# Fitting a nanobody to a greasy patch with a charged rim

How does a binder cover a greasy patch without burying the charges around it unpaired? That was the problem posed by this site on a bacterial DUF2703 domain-containing protein, where nonpolar side chains on a helix lay close to arginines and lysines. Nothing was measured at the bench: the structures were predicted, and each effect was judged by computation.

The target sequence: MADSKKIIIEFLHTDLSRCIRCQMSEVSLEASLKHLDQAIQELGLNVTVKKIPIVTKEAAKKRGFTTSPTIKINGRDIEEIIHGSPRHTKSYCGSCSAVCQEDTECRTFFYDGKTYGYIPRKMIVEAIKKLYPQTKKSSD

The starting nanobody: QVQLVETGGGLVQPGGSLRLSCTASGFTFSDEAMTWYRQAPGKQRELVAVIEDDGIVTNYTDSVRGRFTISRDNTKNMVYLQMNSLKPEDTAVYYCNVFDGNSWGQGTQVTVSS

Numbering ran sequentially along each chain, without an antibody scheme. At the start, the target's Ile20, Met24, Val27 and Tyr118 met mostly nonpolar binder residues, while its Arg21, Lys114 and Arg121 paired with acids. Every swap was made in the binder, on the best design so far, called the parent.

## 1. Positions 32 and 100

The first design changed glutamate 32 to glutamine and aspartate 100 to tyrosine. These acids had formed salt bridges with the target's Lys114 and Arg21, respectively. The pair was predicted to be deleterious, and the starting nanobody remained the parent. No reliable binding geometry emerged. Giving up both charge pairs probably hurt, but their shares could not be separated.

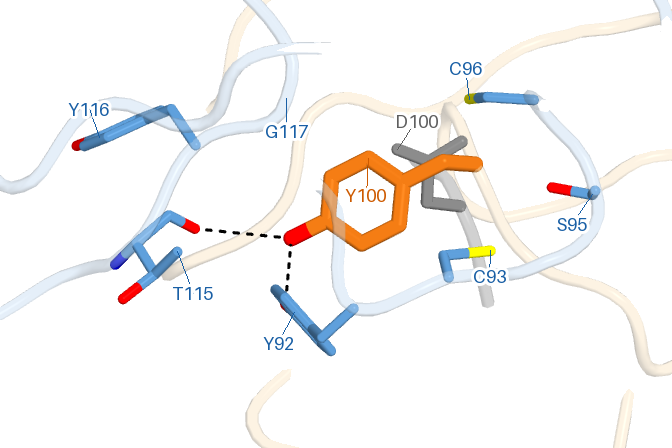
Aspartate 100 to tyrosine, with the old side chain gray, the new one orange, and target residues including Tyr92, Cys93 and Tyr116 blue. Each close-up shows one of several predicted models, with close polar atoms joined by dashes; the description keeps to bonds found in a majority of the models.

## 2. Positions 33 and 57

Next came alanine 33 to asparagine with valine 57 to glutamate. Ala33 had rested on target Tyr118, and Val57 against target Met24, Val27, Ser28, Ala31 and Arg121. This design was predicted to be deleterious. Its placement was uncertain, though either polar newcomer may have been costly to bury against largely nonpolar surface.

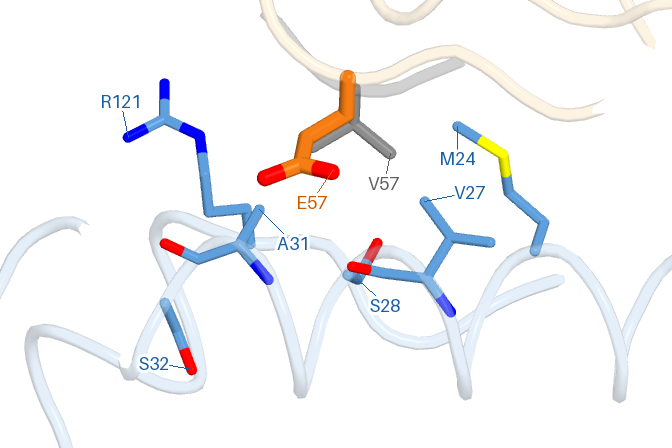
Valine 57 to glutamate, laid onto the parent's pose, with target Met24, Val27, Ala31 and Arg121.

## 3. Position 54

In CDR2, the second binding loop, aspartate 54 to glutamine replaced an acid paired with target Arg121. The swap was predicted to be beneficial, and this design became the parent.

The binder shifted. Gln54 lay against Arg121, while its neighbor Asp53 took over the salt bridge. Binder Glu52 moved from target Met24 and Tyr118 to Val27 and Ala31, and binder Val57 left Arg121. Perhaps the loop had carried more acids than this arginine could use.

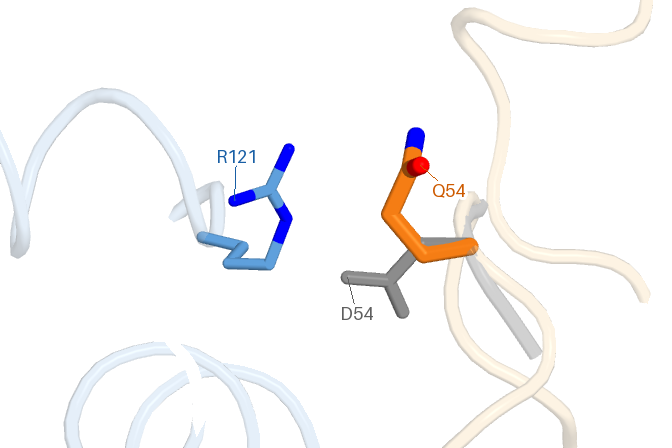
Aspartate 54 to glutamine beside target Arg121, with the old binder laid onto the new pose.

## 4. Position 52

Glutamate 52 to aspartate shortened the side chain lying on target Val27 and Ala31. The effect was predicted to be neutral, so the parent stayed.

Asp52 only grazed target Met24 and Tyr118, and the binder moved again. Its Asp31, Gln54 and Ile56 gained packing on target Lys114, Lys122 and Arg121, respectively, but its Asp53 and Gln54 let go of Arg121, and its Val57 left target Glu30. Gains and losses apparently balanced.

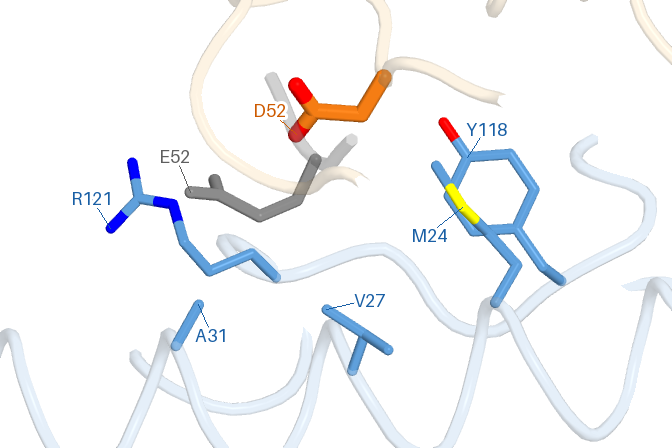
Glutamate 52 to aspartate, with target Met24, Val27, Ala31, Tyr118 and Arg121.

## 5. Position 50

Valine 50 to tyrosine put an aromatic ring where CDR2 met target Met24. It was predicted to be deleterious. The binder could not be placed with confidence; a plausible explanation was that the rigid ring did not fit so close to the helix.

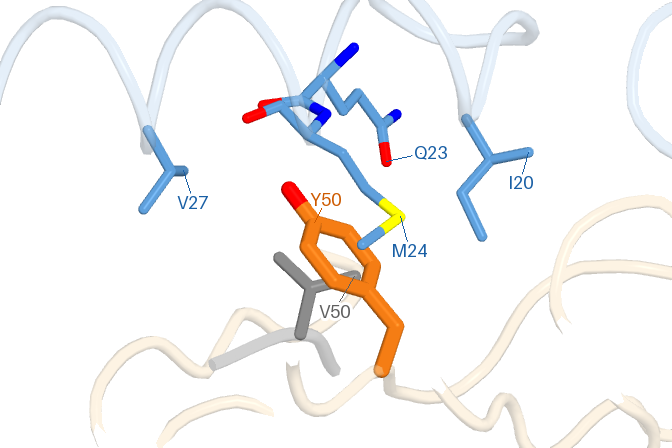
Valine 50 to tyrosine, with target Ile20, Gln23, Met24 and Val27.

## 6. Position 59

Asparagine 59 to isoleucine changed a CDR2 residue that had brushed target Glu26 and Val27. Predicted to be neutral, it was not kept. Ile59 nestled against target Ile20, Gln23, Met24 and Val27, while binder Val57 lost contact with target Lys34. The contacts did not explain why the extra packing earned nothing.

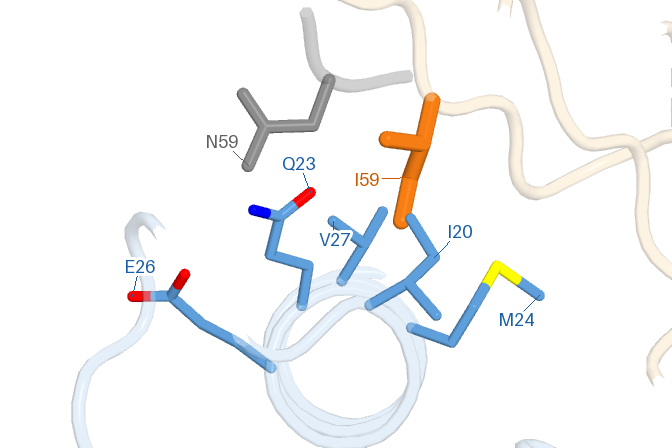
Asparagine 59 to isoleucine, with target Ile20, Gln23, Met24, Glu26 and Val27.

## 7. Position 31

In CDR1, aspartate 31 to alanine trimmed a residue in glancing contact with target Lys114, Tyr116, Tyr118 and Lys122. The swap was predicted to be deleterious, and left no dependable pose. With lysines nearby, the acid may have supplied an attraction that needed no tight contact.

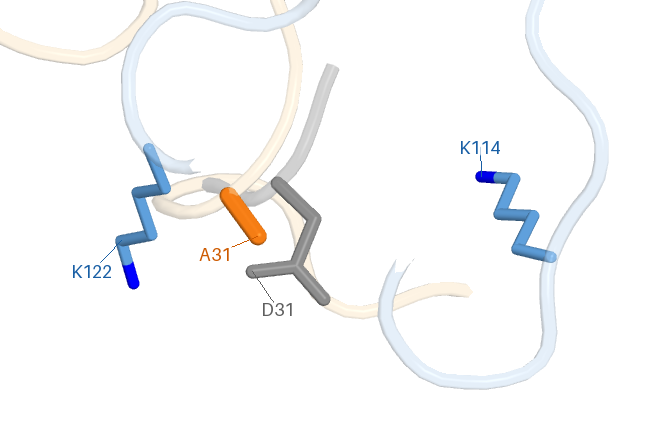
Aspartate 31 to alanine, with target Lys114 and Lys122.

## 8. Position 53

Aspartate 53 to serine altered the CDR2 residue now paired with target Arg121. This was predicted to be deleterious. The new contacts were uncertain, but a short, neutral hydroxyl was probably a poor substitute for a carboxylate facing arginine.

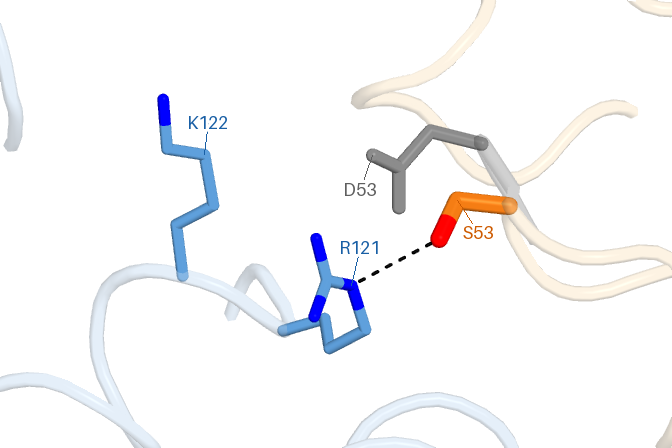
Aspartate 53 to serine, with target Arg121 and Lys122.

## 9. Positions 58 and 100

This design combined threonine 58 to tryptophan with aspartate 100 to histidine. Thr58 had skimmed target Val27, and Asp100, in CDR3, had bridged to target Arg21. Together they were predicted to be strongly deleterious, and no convincing complex formed in the model. The added bulk, the lost charge or both could have been responsible.

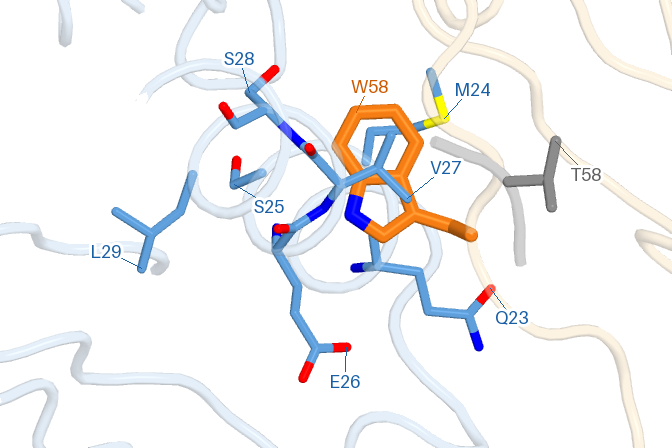
Threonine 58 to tryptophan, laid onto the parent's pose, with target Gln23 through Leu29.

## 10. Positions 53 and 100

Aspartate 53 to asparagine accompanied aspartate 100 to histidine, replacing the partners of target Arg121 and Arg21. The combination was predicted to be strongly deleterious, with the pose unresolved. Asparagine kept aspartate's shape without its charge, which suggested an electrostatic loss, although neither swap was tested alone.

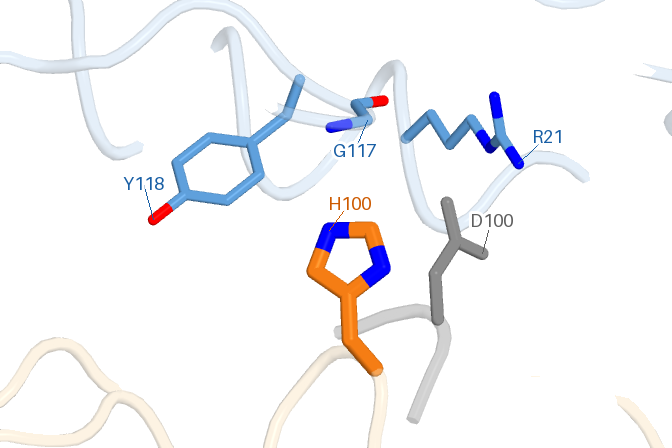
Aspartate 100 to histidine, with target Arg21, Gly117 and Tyr118.

## 11. Position 31

Aspartate 31 to tyrosine enlarged the residue lying loosely by target Lys114, Tyr116, Tyr118 and Lys122. It was predicted to be deleterious, and its contacts could not be trusted. Since small alanine and large tyrosine had both fallen short, the missing negative charge seemed a likelier cause than size.

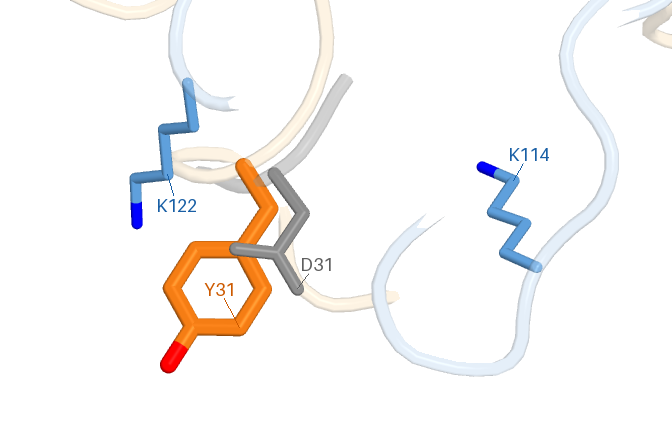
Aspartate 31 to tyrosine, with target Lys114 and Lys122.

## 12. Position 35

Threonine 35 to phenylalanine changed a CDR1 residue just within reach of target Ile20 and Met24. The design was predicted to be deleterious. Yet Phe35 pressed on Met24, and binder Glu52 gained a salt bridge with target Arg121. These favorable-looking contacts left the result unexplained.

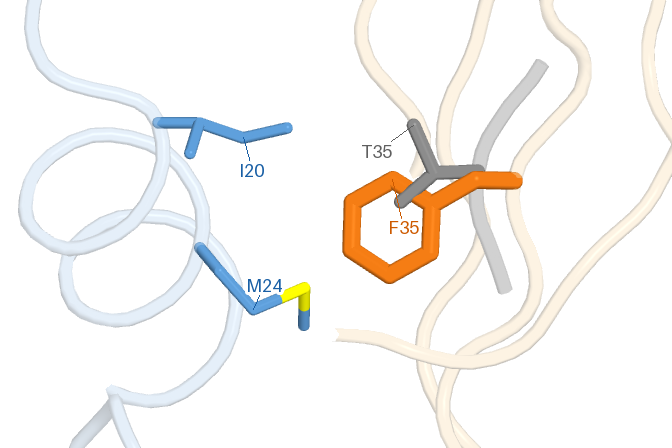
Threonine 35 to phenylalanine, with target Ile20 and Met24.

## 13. Position 53

Aspartate 53 to histidine put a ring in place of the acid bridging to target Arg121. On its own, this swap was predicted to be strongly deleterious. No clear binding mode appeared. Like serine, histidine removed the negative charge, and its bulk near target Arg121 and Lys122 may have added to the cost.

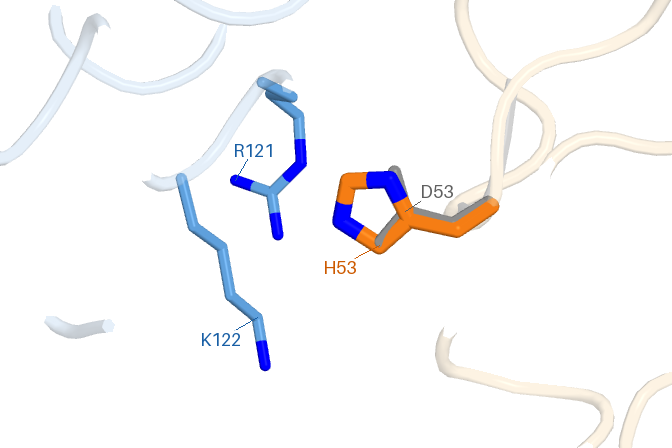
Aspartate 53 to histidine, laid onto the parent's pose, with target Arg121 and Lys122.

## 14. Position 52

Glutamate 52 to glutamine exchanged the acid on target Val27 and Ala31 for an amide of similar size. The change was predicted to be strongly deleterious, leaving the binder's position in doubt. Aspartate had been tolerated here, so charge apparently mattered more than length, perhaps because target Arg121 was nearby.

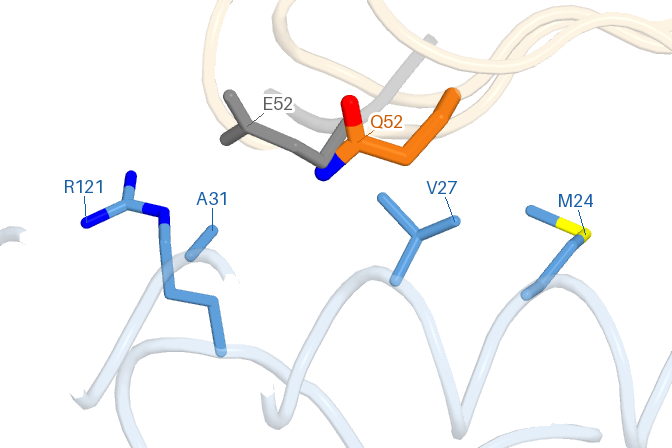
Glutamate 52 to glutamine, with target Met24, Val27, Ala31 and Arg121.

## 15. Position 50

Valine 50 to methionine lengthened the side chain resting on target Met24. It was predicted to be beneficial, and joined Gln54 in a new parent. Met50 kept that contact and also reached target Gln23. A flexible, unbranched chain could probably follow the helix surface in a way that tyrosine's ring could not.

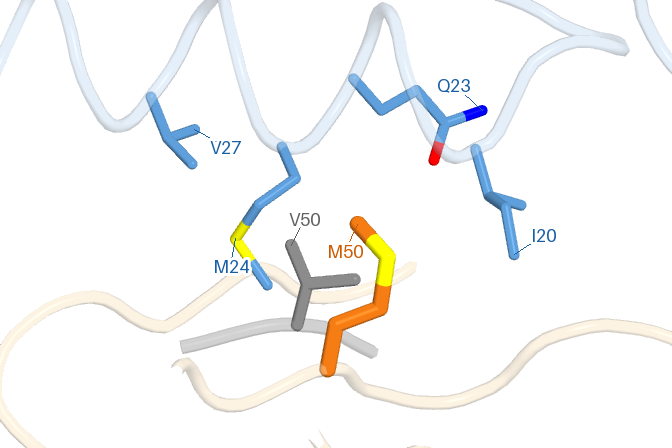
Valine 50 to methionine, with target Ile20, Gln23, Met24 and Val27.

## 16. Positions 53 and 100

Aspartate 53 to glycine came with aspartate 100 to tyrosine. In this parent, Asp53 paired with target Lys114, while Asp100 leaned on target Ile20 and bridged to Arg21. The design was predicted to be strongly deleterious and gave no credible pose. Losing both salt bridges was a likely cause, and glycine may also have loosened CDR2.

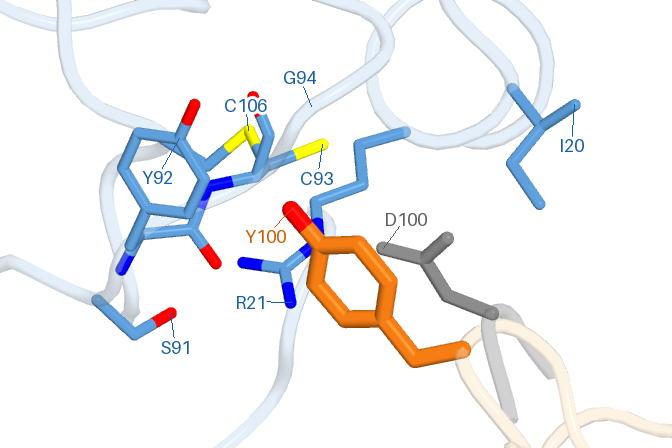
Aspartate 100 to tyrosine, laid onto the parent's pose, with target Ile20, Arg21, Tyr92 and Cys93.

## 17. Positions 58 and 59

Threonine 58 to methionine and asparagine 59 to leucine changed neighbors that touched target Val27, the threonine only lightly. The pair was predicted to be deleterious.

Met58 still only grazed Val27, while Leu59 lay against target Gln23 and Val27. Binder Val57 gained target Met24, but binder Met50 lost Gln23 and binder Phe99 lost Met24. The new packing may have displaced more useful contacts.

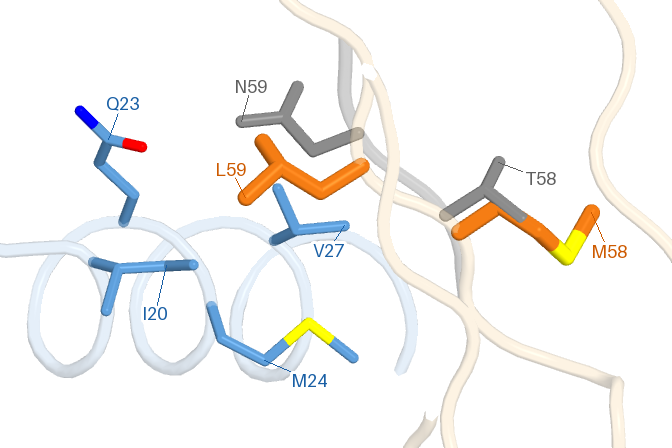
Threonine 58 to methionine and asparagine 59 to leucine, with target Ile20, Gln23, Met24 and Val27.

## 18. Positions 52 and 100

Glutamate 52 to aspartate was combined with aspartate 100 to glutamate. Glu52 had been resting on target Tyr118, and Asp100 had touched target Ile20 while paired with Arg21. This design was predicted to be beneficial, and both swaps were kept.

Asp52 stayed on Tyr118. Glu100 retained the Ile20 contact and the salt bridge, and also packed along Arg21. Binder Asp53 gained a hydrogen bond to target Tyr116, while binder Ile56 and Val57 picked up target Arg121 and Ser28, respectively. Adjusting reach while preserving charge probably improved the fit. Asp52 alone had been neutral, but in a different parent, so neither swap could take sole credit.

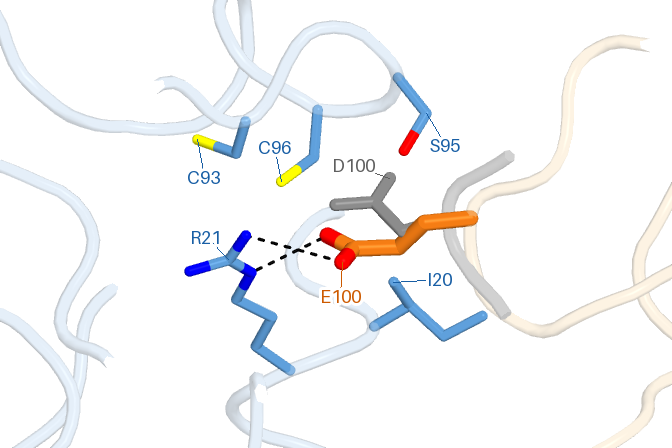
Aspartate 100 to glutamate, with target Ile20, Arg21, Cys93, Ser95 and Cys96.

## What the target asked of a binder

Design 18 was the best overall, with a confidently modelled interface predicted to be far better than the starting one. It carried valine 50 to methionine, glutamate 52 to aspartate, aspartate 54 to glutamine and aspartate 100 to glutamate.

Its sequence: QVQLVETGGGLVQPGGSLRLSCTASGFTFSDEAMTWYRQAPGKQRELVAMIDDQGIVTNYTDSVRGRFTISRDNTKNMVYLQMNSLKPEDTAVYYCNVFEGNSWGQGTQVTVSS

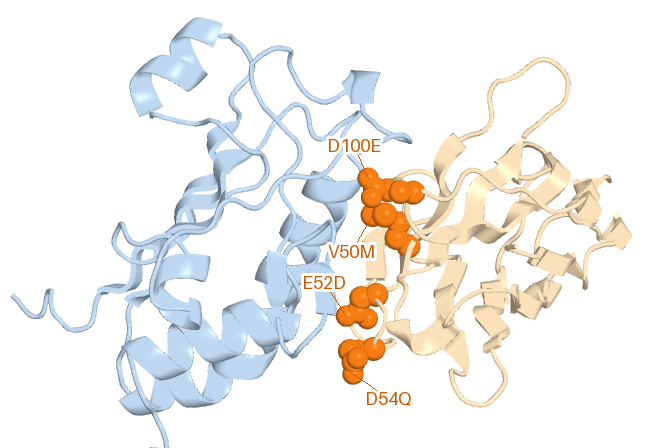
The whole final complex, with the target pale blue, the binder pale orange, and side chains that differ from the start as orange spheres.

The predictions favored a nonpolar center: binder Met50 on target Ile20, Gln23 and Met24; binder Val57 on target Val27, Ser28 and Arg121; and binder Ala33 on target Tyr118. Binder Phe99, never swapped, spanned target Ile20, Arg21, Met24 and Tyr118.

Around that center, they favored acids at binder positions 31 and 53, facing target Lys114, at 100, facing target Arg21, and at 52, even without a final salt bridge. Position 54 was the exception, where neutral glutamine did better.

They disfavored removing those four charges, placing aromatic rings at binder positions 35 or 50, and making 33 and 57 polar together. Greasier residues at 58 and 59 brought no gain. Overall, the predictions favored flexible packing against the helix, with acids of suitable reach along the positive rim.